# Shaping a minibinder against adenine methyltransferase

The target is an adenine methyltransferase from Eubacteriales.

Target sequence: MSTEKSRMHIEERRIFRYTRADAWEYTISQVDVMEGVEKGNVRCLYFNTPGMHADTIVDSCFLTVSQECIDQIRNVMLNHLDICRYDKIEFPAVLDGFINTFEFAPDKSFSNIITVFNISAFRDGANVAIFGNPPYKGKAVLNLFDEISNILLVHGVSPKYLALDSSASV

Starting binder sequence: MATKYEVKSAKLSNGKELENAEVEYEVDEDTGNEIYTFSFDAEDDDNKTYEIEIIAVQYDKKGKPVDIIIYKGDLLLN

All structures and binding outcomes here are computational estimates, and none has been measured.

## Strands 4 and 5 and their surroundings

Q: Step 1 changes the binder's Ala42 to Leu, Lys64 to Arg, Pro65 to Gln and Ile70 to Val. Is that likely to hurt the interaction?

A: No, predicted binding stays about the same. Val70 keeps the backbone hydrogen bond to target Arg43 and still rests against target Leu45, now alongside Phe62, so a smaller branched hydrophobe seems acceptable here. Leu42 loses a backbone bond to target Glu4 and Arg64 the salt bridge to target Glu25, though new links to target Lys5 and Arg7 may compensate. The starting design remains the reference, the best design so far, on which each step is built.

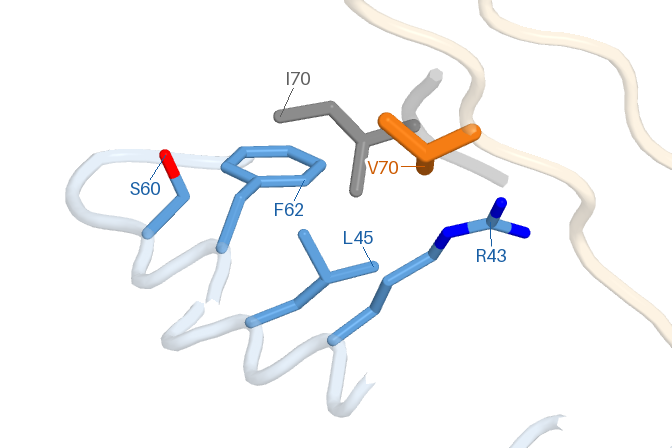
Binder Ile70 to Val, with the old side chain in gray, the new one in orange, and target Arg43, Leu45, Ser60 and Phe62 in blue. Only one of the repeated predictions is pictured each time, with dashes for its possible hydrogen bonds; the text follows the consensus of the predictions, so the two can differ.

Q: If step 2 swaps Leu18 to Val, Asn20 to Asp, Ser39 to Glu and Ile70 to Glu, does the binder hold on any differently?

A: Yes, its predicted hold weakens. Glu39 gains a salt bridge to target Arg7, but Asp20 lets go of target Lys5, and Glu70 loses target Arg43 and Leu45, meeting Phe62 instead. Putting a charge on that hydrophobic patch is a plausible cost, though four simultaneous swaps leave the cause open.

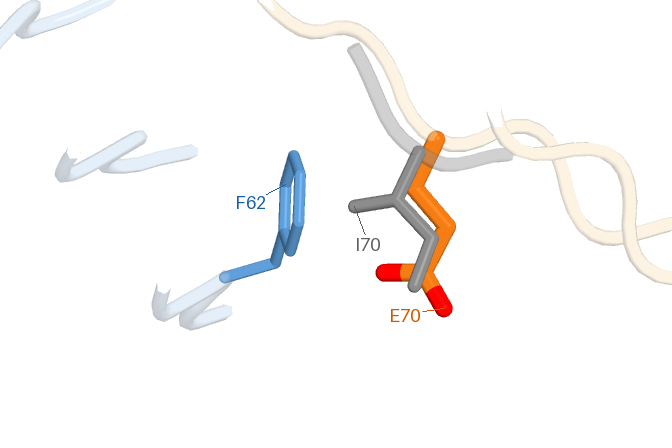
Binder Ile70 to Glu beside target Phe62, with the old binder laid onto the new pose.

Q: Would step 3, Ile52 to Met alone, make the binder better?

A: Probably not; predicted binding looks unchanged. Either side chain nestles against target Met8, suggesting that this contact accepts both a branched and a flexible hydrophobe. The reference keeps Ile52.

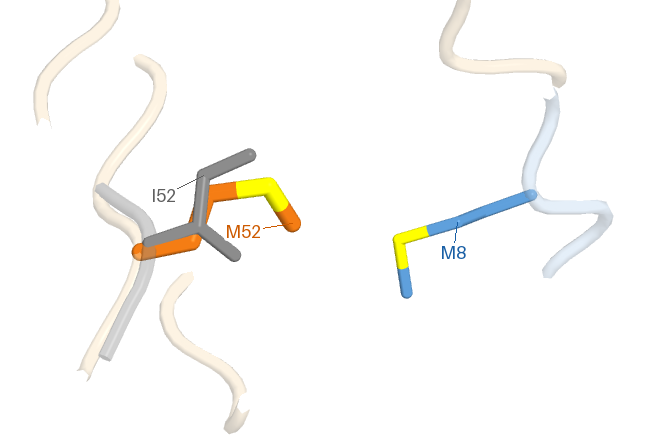
Binder Ile52 to Met beside target Met8.

## Strand 3 and the outlying contacts

Q: Step 4 takes binder Asn20 to Glu, Glu34 to His, Tyr36 to Pro and Lys72 to Leu. What is the expected effect?

A: Binding is expected to diminish, and the variant cannot be placed reliably on the target. In the reference, binder strand 3 pairs with a target strand, Glu34 bonding backbone to backbone with target Glu12 and Tyr36 with target Ile10. Proline has no amide hydrogen and fits strands poorly, which makes Pro36 the leading suspect.

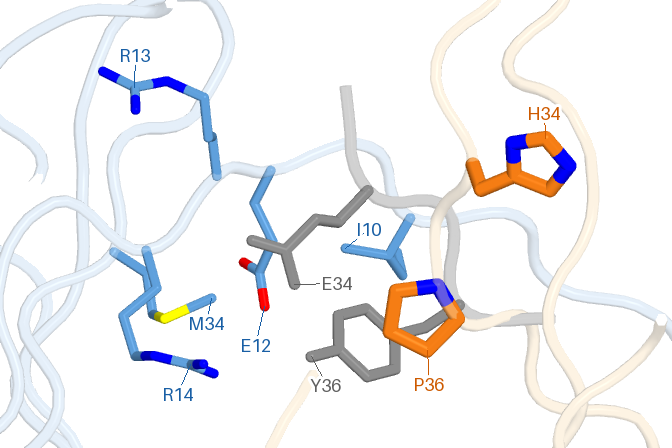
Binder Glu34 to His and Tyr36 to Pro, laid onto the reference pose near target Ile10, Glu12, Arg13 and Arg14.

Q: Would you expect step 5, binder Thr31 to Glu, Glu34 to Lys and Phe40 to Asn, to destabilise the complex?

A: Yes, the complex is predicted to be less stable, with no dependable arrangement to inspect. The reference's Phe40 lies against target Ser6 and Met8. A small polar asparagine may cover that surface poorly, but its effect cannot be separated from the other swaps.

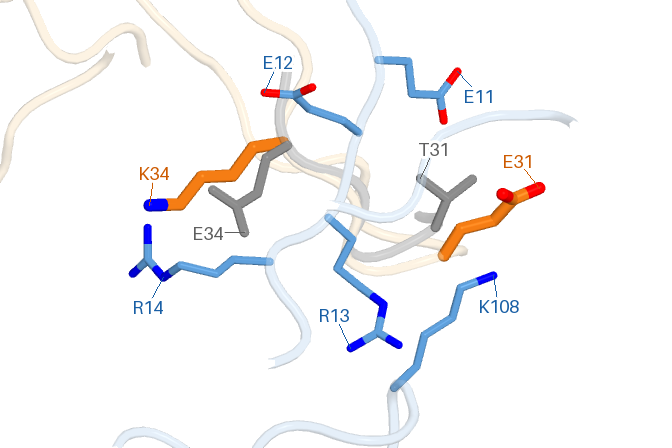
Binder Glu34 to Lys and Thr31 to Glu near target Glu11, Glu12, Arg14 and Lys108.

Q: Is step 6, binder Glu6 to Asn, Glu24 to Lys and Lys72 to Tyr, likely to hurt the interaction?

A: Yes, it is predicted to hurt. Tyr72 stays against target Phe62 and adds a backbone hydrogen bond to target Arg43, while the other swapped residues make little or no contact. Elsewhere, binder Asn33 loses its hydrogen bond and packing with target Glu11, which may outweigh the gains.

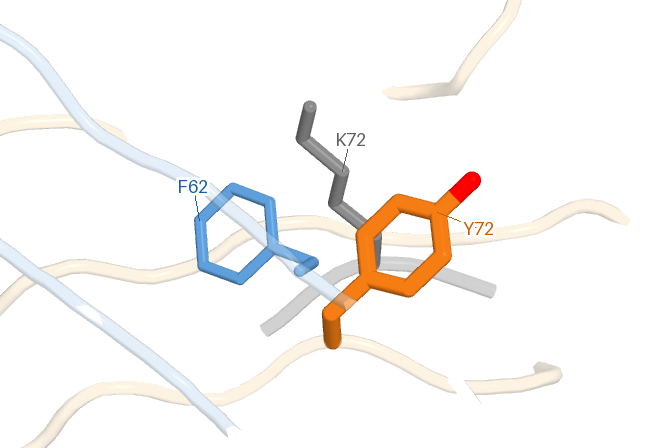
Binder Lys72 to Tyr beside target Phe62.

Q: With Thr37 to Met, Asp41 to His and Lys72 to Arg in step 7, does the binder hold on any differently?

A: Yes, its modelled grip loosens and its position becomes uncertain. In the reference, Thr37 hydrogen-bonds to target His9 and Asp41 forms a salt bridge with target Lys5. Methionine lacks the hydroxyl and histidine the negative charge, so either loss could contribute.

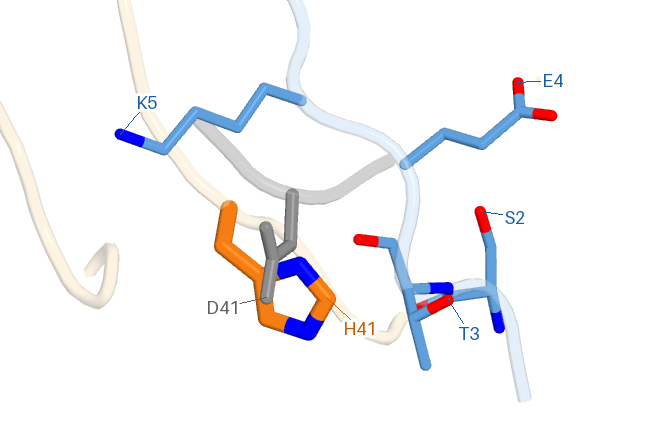
Binder Asp41 to His near target Ser2, Thr3, Glu4 and Lys5.

Q: Would step 8, Lys8 to Gly, Asn33 to Leu, Ile52 to Leu and Asp67 to Ala, make the binder better?

A: Probably not; the prediction is worse and settles on no clear binding mode. Leucine cannot reproduce Asn33's side-chain hydrogen bond to target Glu11, nor alanine Asp67's salt bridge to target Arg17. Glycine might also loosen binder strand 1. The starting design is still the reference.

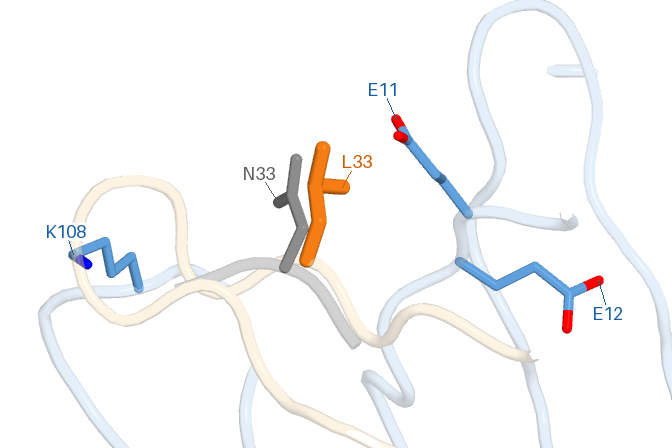
Binder Asn33 to Leu near target Glu11, Glu12 and Lys108.

## The two ends of the paired strand

Q: What is the expected effect of step 9, binder Glu34 to Lys, Ser39 to Asp and Tyr71 to Leu?

A: It is expected to enhance binding, and all three swaps enter the new reference. Their own contacts do not explain why: Lys34 keeps its backbone bond to target Glu12 but sits near the like charge of target Arg14, while Asp39 and Leu71 only graze the target. The benefit may lie elsewhere, as binder Glu6 now bonds to target His53, binder Asp30 to target Lys108, and binder Tyr36 leans on target Ile10.

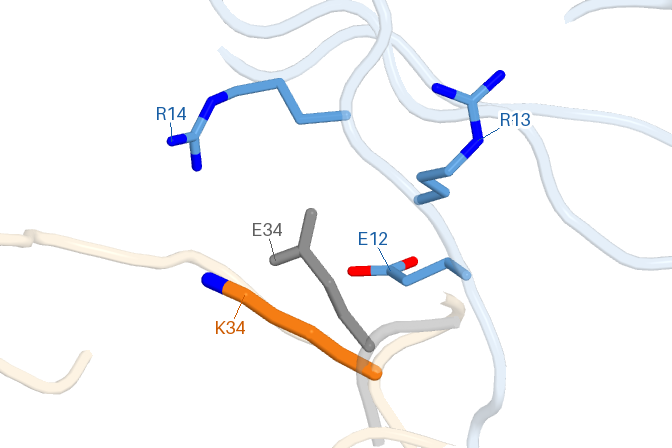
Binder Glu34 to Lys near target Glu12, Arg13 and Arg14.

Q: Step 10 changes binder Ala21 to Val, Lys34 to Glu, Asp39 to Glu and Lys64 to Arg. Would you expect that to destabilise the complex?

A: Yes, predicted stability falls sharply. This happens despite salt bridges from Glu39 to target Arg7 and from Arg64 to target Glu25. Binder Glu6 and Tyr59 lose their contacts with target His53, and binder Tyr36 comes off target Glu12. Those losses may matter; added salt bridges evidently do not guarantee a gain.

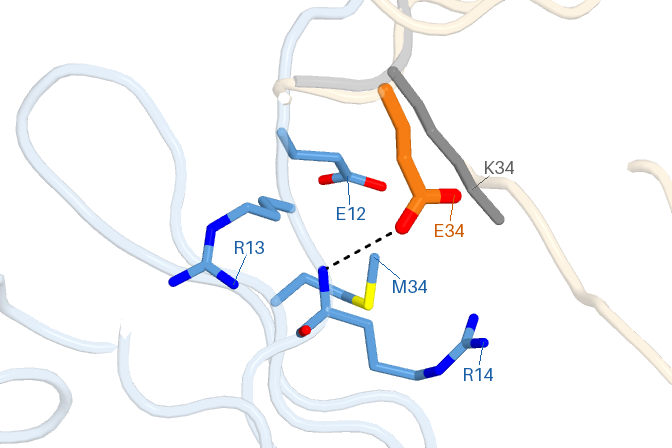
Binder Lys34 to Glu near target Glu12, Arg13, Arg14 and Met34.

Q: Is step 11, binder Glu24 to Lys, Thr31 to Ser, Asp39 to Glu and Ile70 to Asp, likely to hurt the interaction?

A: Yes, the predicted harm is large. Glu39 again reaches target Arg7, but Asp70, while keeping the backbone bond, gives up the packing against target Arg43 and Leu45. Both acidic replacements of Ile70 thus accompany a decline, which suggests that this patch prefers a nonpolar partner.

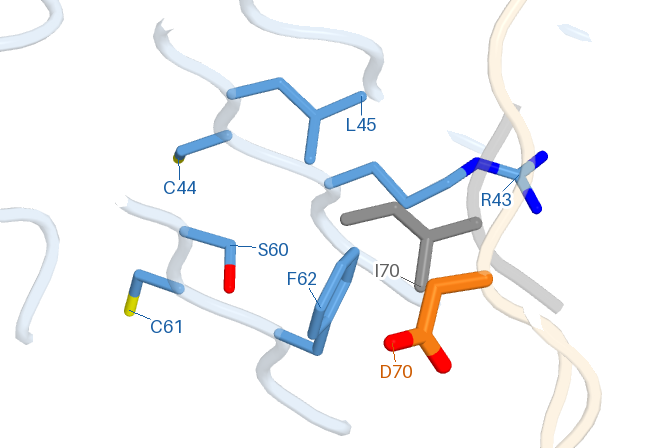
Binder Ile70 to Asp near target Arg43, Leu45, Ser60 and Phe62.

## The loops and the middle of the sheet

Q: If step 12 swaps Thr31 to Gln, Asp41 to His, Gly63 to His and Leu75 to Ser, does the binder hold on any differently?

A: Yes, its computed hold is far weaker, and no trustworthy placement emerges. These positions have little or no target contact in the reference, so lost contacts offer little explanation. Perhaps the loop needs the small size or backbone freedom of Gly63, or the binder's fold relies on Leu75.

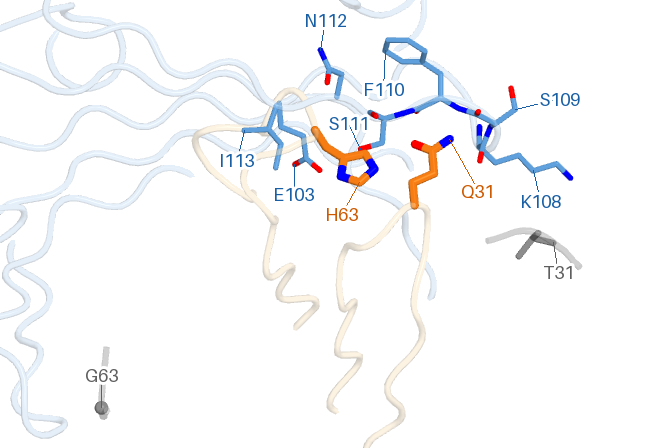
Binder Gly63 to His and Thr31 to Gln, laid onto the reference pose, with target Glu103 and Lys108 through Ile113.

Q: Would step 13, Phe38 to Leu, Asp41 to Gln, Tyr59 to Ser and Ile68 to Leu, make the binder better?

A: Probably not; it looks far worse in the prediction, and where it sits is unclear. In the reference, Phe38 covers target Met8 and Ile10, Tyr59 meets target His53 and Asp55, and Ile68 fits against target Leu45 and Phe47. Removing two rings and reshaping a branched side chain plausibly disturbs several patches at once.

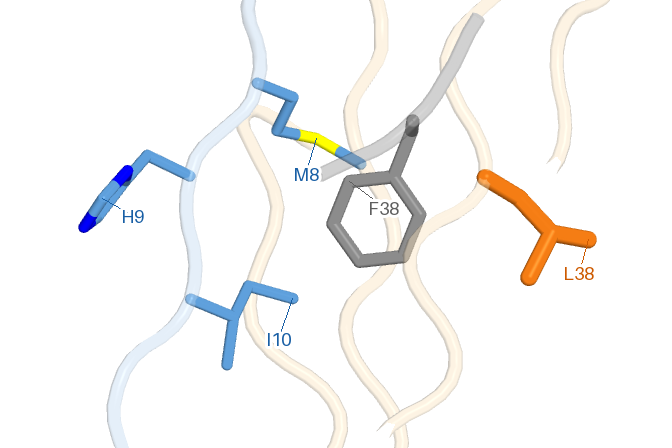
Binder Phe38 to Leu, laid onto the reference pose beside target Met8, His9 and Ile10.

Q: What effect should we expect from step 14, binder Asn33 to Lys, Phe38 to Trp, Ile55 to Tyr and Gly63 to Val?

A: Binding is expected to diminish greatly, with the geometry of the complex left in doubt. Every swap adds bulk, including where Asn33 bonds to target Glu11, Phe38 meets target Met8 and Ile10, and Ile55 touches target Ile57. Crowding may outweigh any attraction between the new lysine and target Glu11.

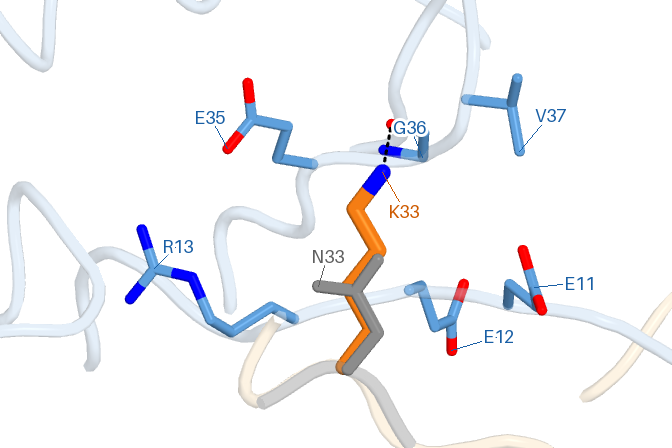
Binder Asn33 to Lys near target Glu11, Glu12, Arg13 and Glu35.

## The side chains of strands 3 and 5

Q: Would you expect step 15, binder Asp39 to Glu alone, to destabilise the complex?

A: No, the complex is predicted to be stabilised, and Glu39 joins the reference. Aspartate only brushes target Lys5 and Ser6, whereas glutamate, one methylene longer, lies along target Arg7 and forms a salt bridge with it. Binder Phe40 also regains its backbone bond to target Ser6, and binder Asp41 its salt bridge to target Lys5. The extra reach probably explains the gain, and the declines in steps 2, 10 and 11 likely come from the accompanying swaps.

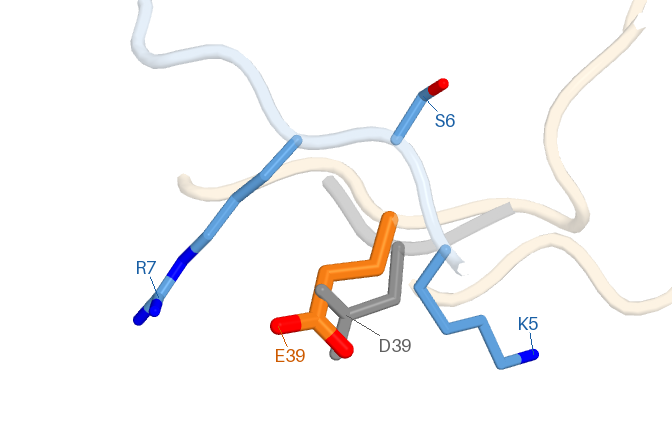
Binder Asp39 to Glu beside target Lys5, Ser6 and Arg7.

Q: Is step 16, binder Lys34 to Glu, Asp67 to Gly and Leu71 to Met, likely to hurt the interaction?

A: Yes, it is predicted to hurt badly. Glu34 pairs with target Arg14 and Met71 settles against target Met8 and Ile10, but Gly67 forfeits the salt bridge to target Arg17, and the binder shifts on the target. Losing that anchor while putting a flexible glycine into strand 5 is a reasonable, unproven explanation.

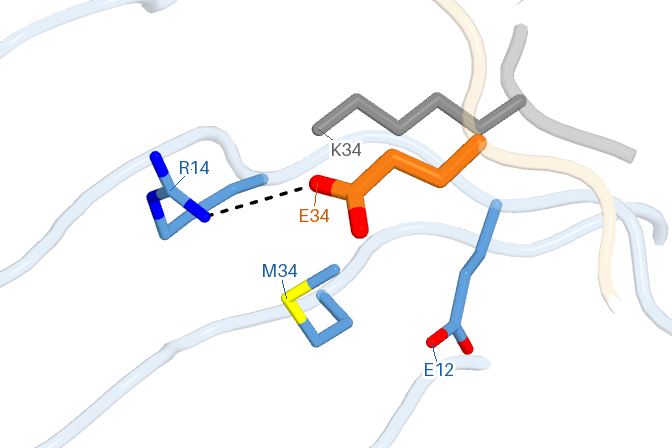
Binder Lys34 to Glu near target Glu12, Arg14 and Met34.

Q: With Asp30 to Asn, Thr37 to Asn, Ile55 to Met and Lys72 to Gln in step 17, does the binder hold on any differently?

A: Yes, it is predicted to hold much less well. Asn30 loses the backbone bond to target Lys108, Asn37 loses the hydrogen bond to target His9, and Gln72 scarcely reaches target Phe62. Met55 trades target Ile57 for Phe62, and contacts with target His53 slip too, so the damage may be cumulative.

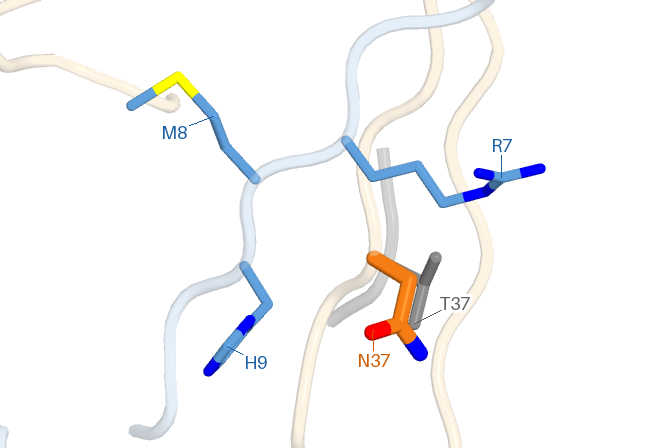
Binder Thr37 to Asn beside target Arg7, Met8 and His9.

Q: Would step 18, Lys34 to Glu, Thr37 to Asp, Leu71 to Phe and Gly73 to Asp, make the binder better?

A: Probably, yes; predicted binding improves, and all four swaps are kept. Glu34 removes the like charge near target Arg14, and Asp37 preserves a hydrogen bond to target His9. Phe71 presses on target Ile10 and Asp73 on target Met8, where their predecessors made only glancing contact. No swap earns the credit alone, particularly as Glu34 also appears in steps 10 and 16.

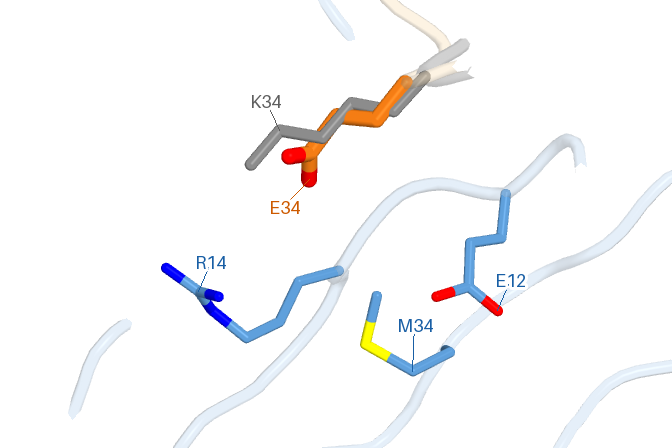
Binder Lys34 to Glu with target Glu12, Arg14 and Met34.

## The interface as a whole

The step 18 design is the best overall, with far better predicted binding than the start. Its net swaps are Thr37 to Asp, Ser39 to Glu, Tyr71 to Phe and Gly73 to Asp, since position 34 returns to glutamate.

Final binder sequence: MATKYEVKSAKLSNGKELENAEVEYEVDEDTGNEIYDFEFDAEDDDNKTYEIEIIAVQYDKKGKPVDIIIFKDDLLLN

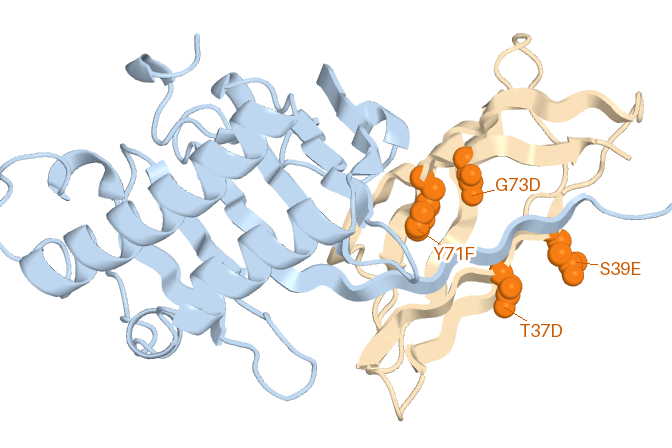
The whole final complex, with the target in pale blue, the binder in pale orange and the side chains that differ from the start as orange spheres.

The predictions favor a binder whose strand 3 pairs with the target's strand from Ser6 to Glu12, through the backbones of binder residues 34, 36, 38 and 40. The best-supported side-chain choice is Glu39, long enough to reach target Arg7. The better designs also keep Asp41 near target Lys5, Thr or Asp at 37 bonding to target His9, Asn33 at target Glu11 and Asp67 at target Arg17. Position 34 shows no consistent charge preference.

They also favor nonpolar cover: aromatic Tyr36, Phe38, Phe40 and Phe71 over target Ser6, Met8 and Ile10, Ile or Met at 52 against target Met8, isoleucines at 55 and 68 around target Ile57 and Phe47, and Ile or Val at 70 on target Leu45.

On the less certain evidence of grouped swaps, they disfavor proline in the paired strand, an acid at 70, a small polar residue at 40, resizing Phe38, replacing Gly63 or Lys72, and removing the charge of Asp41 or Asp67.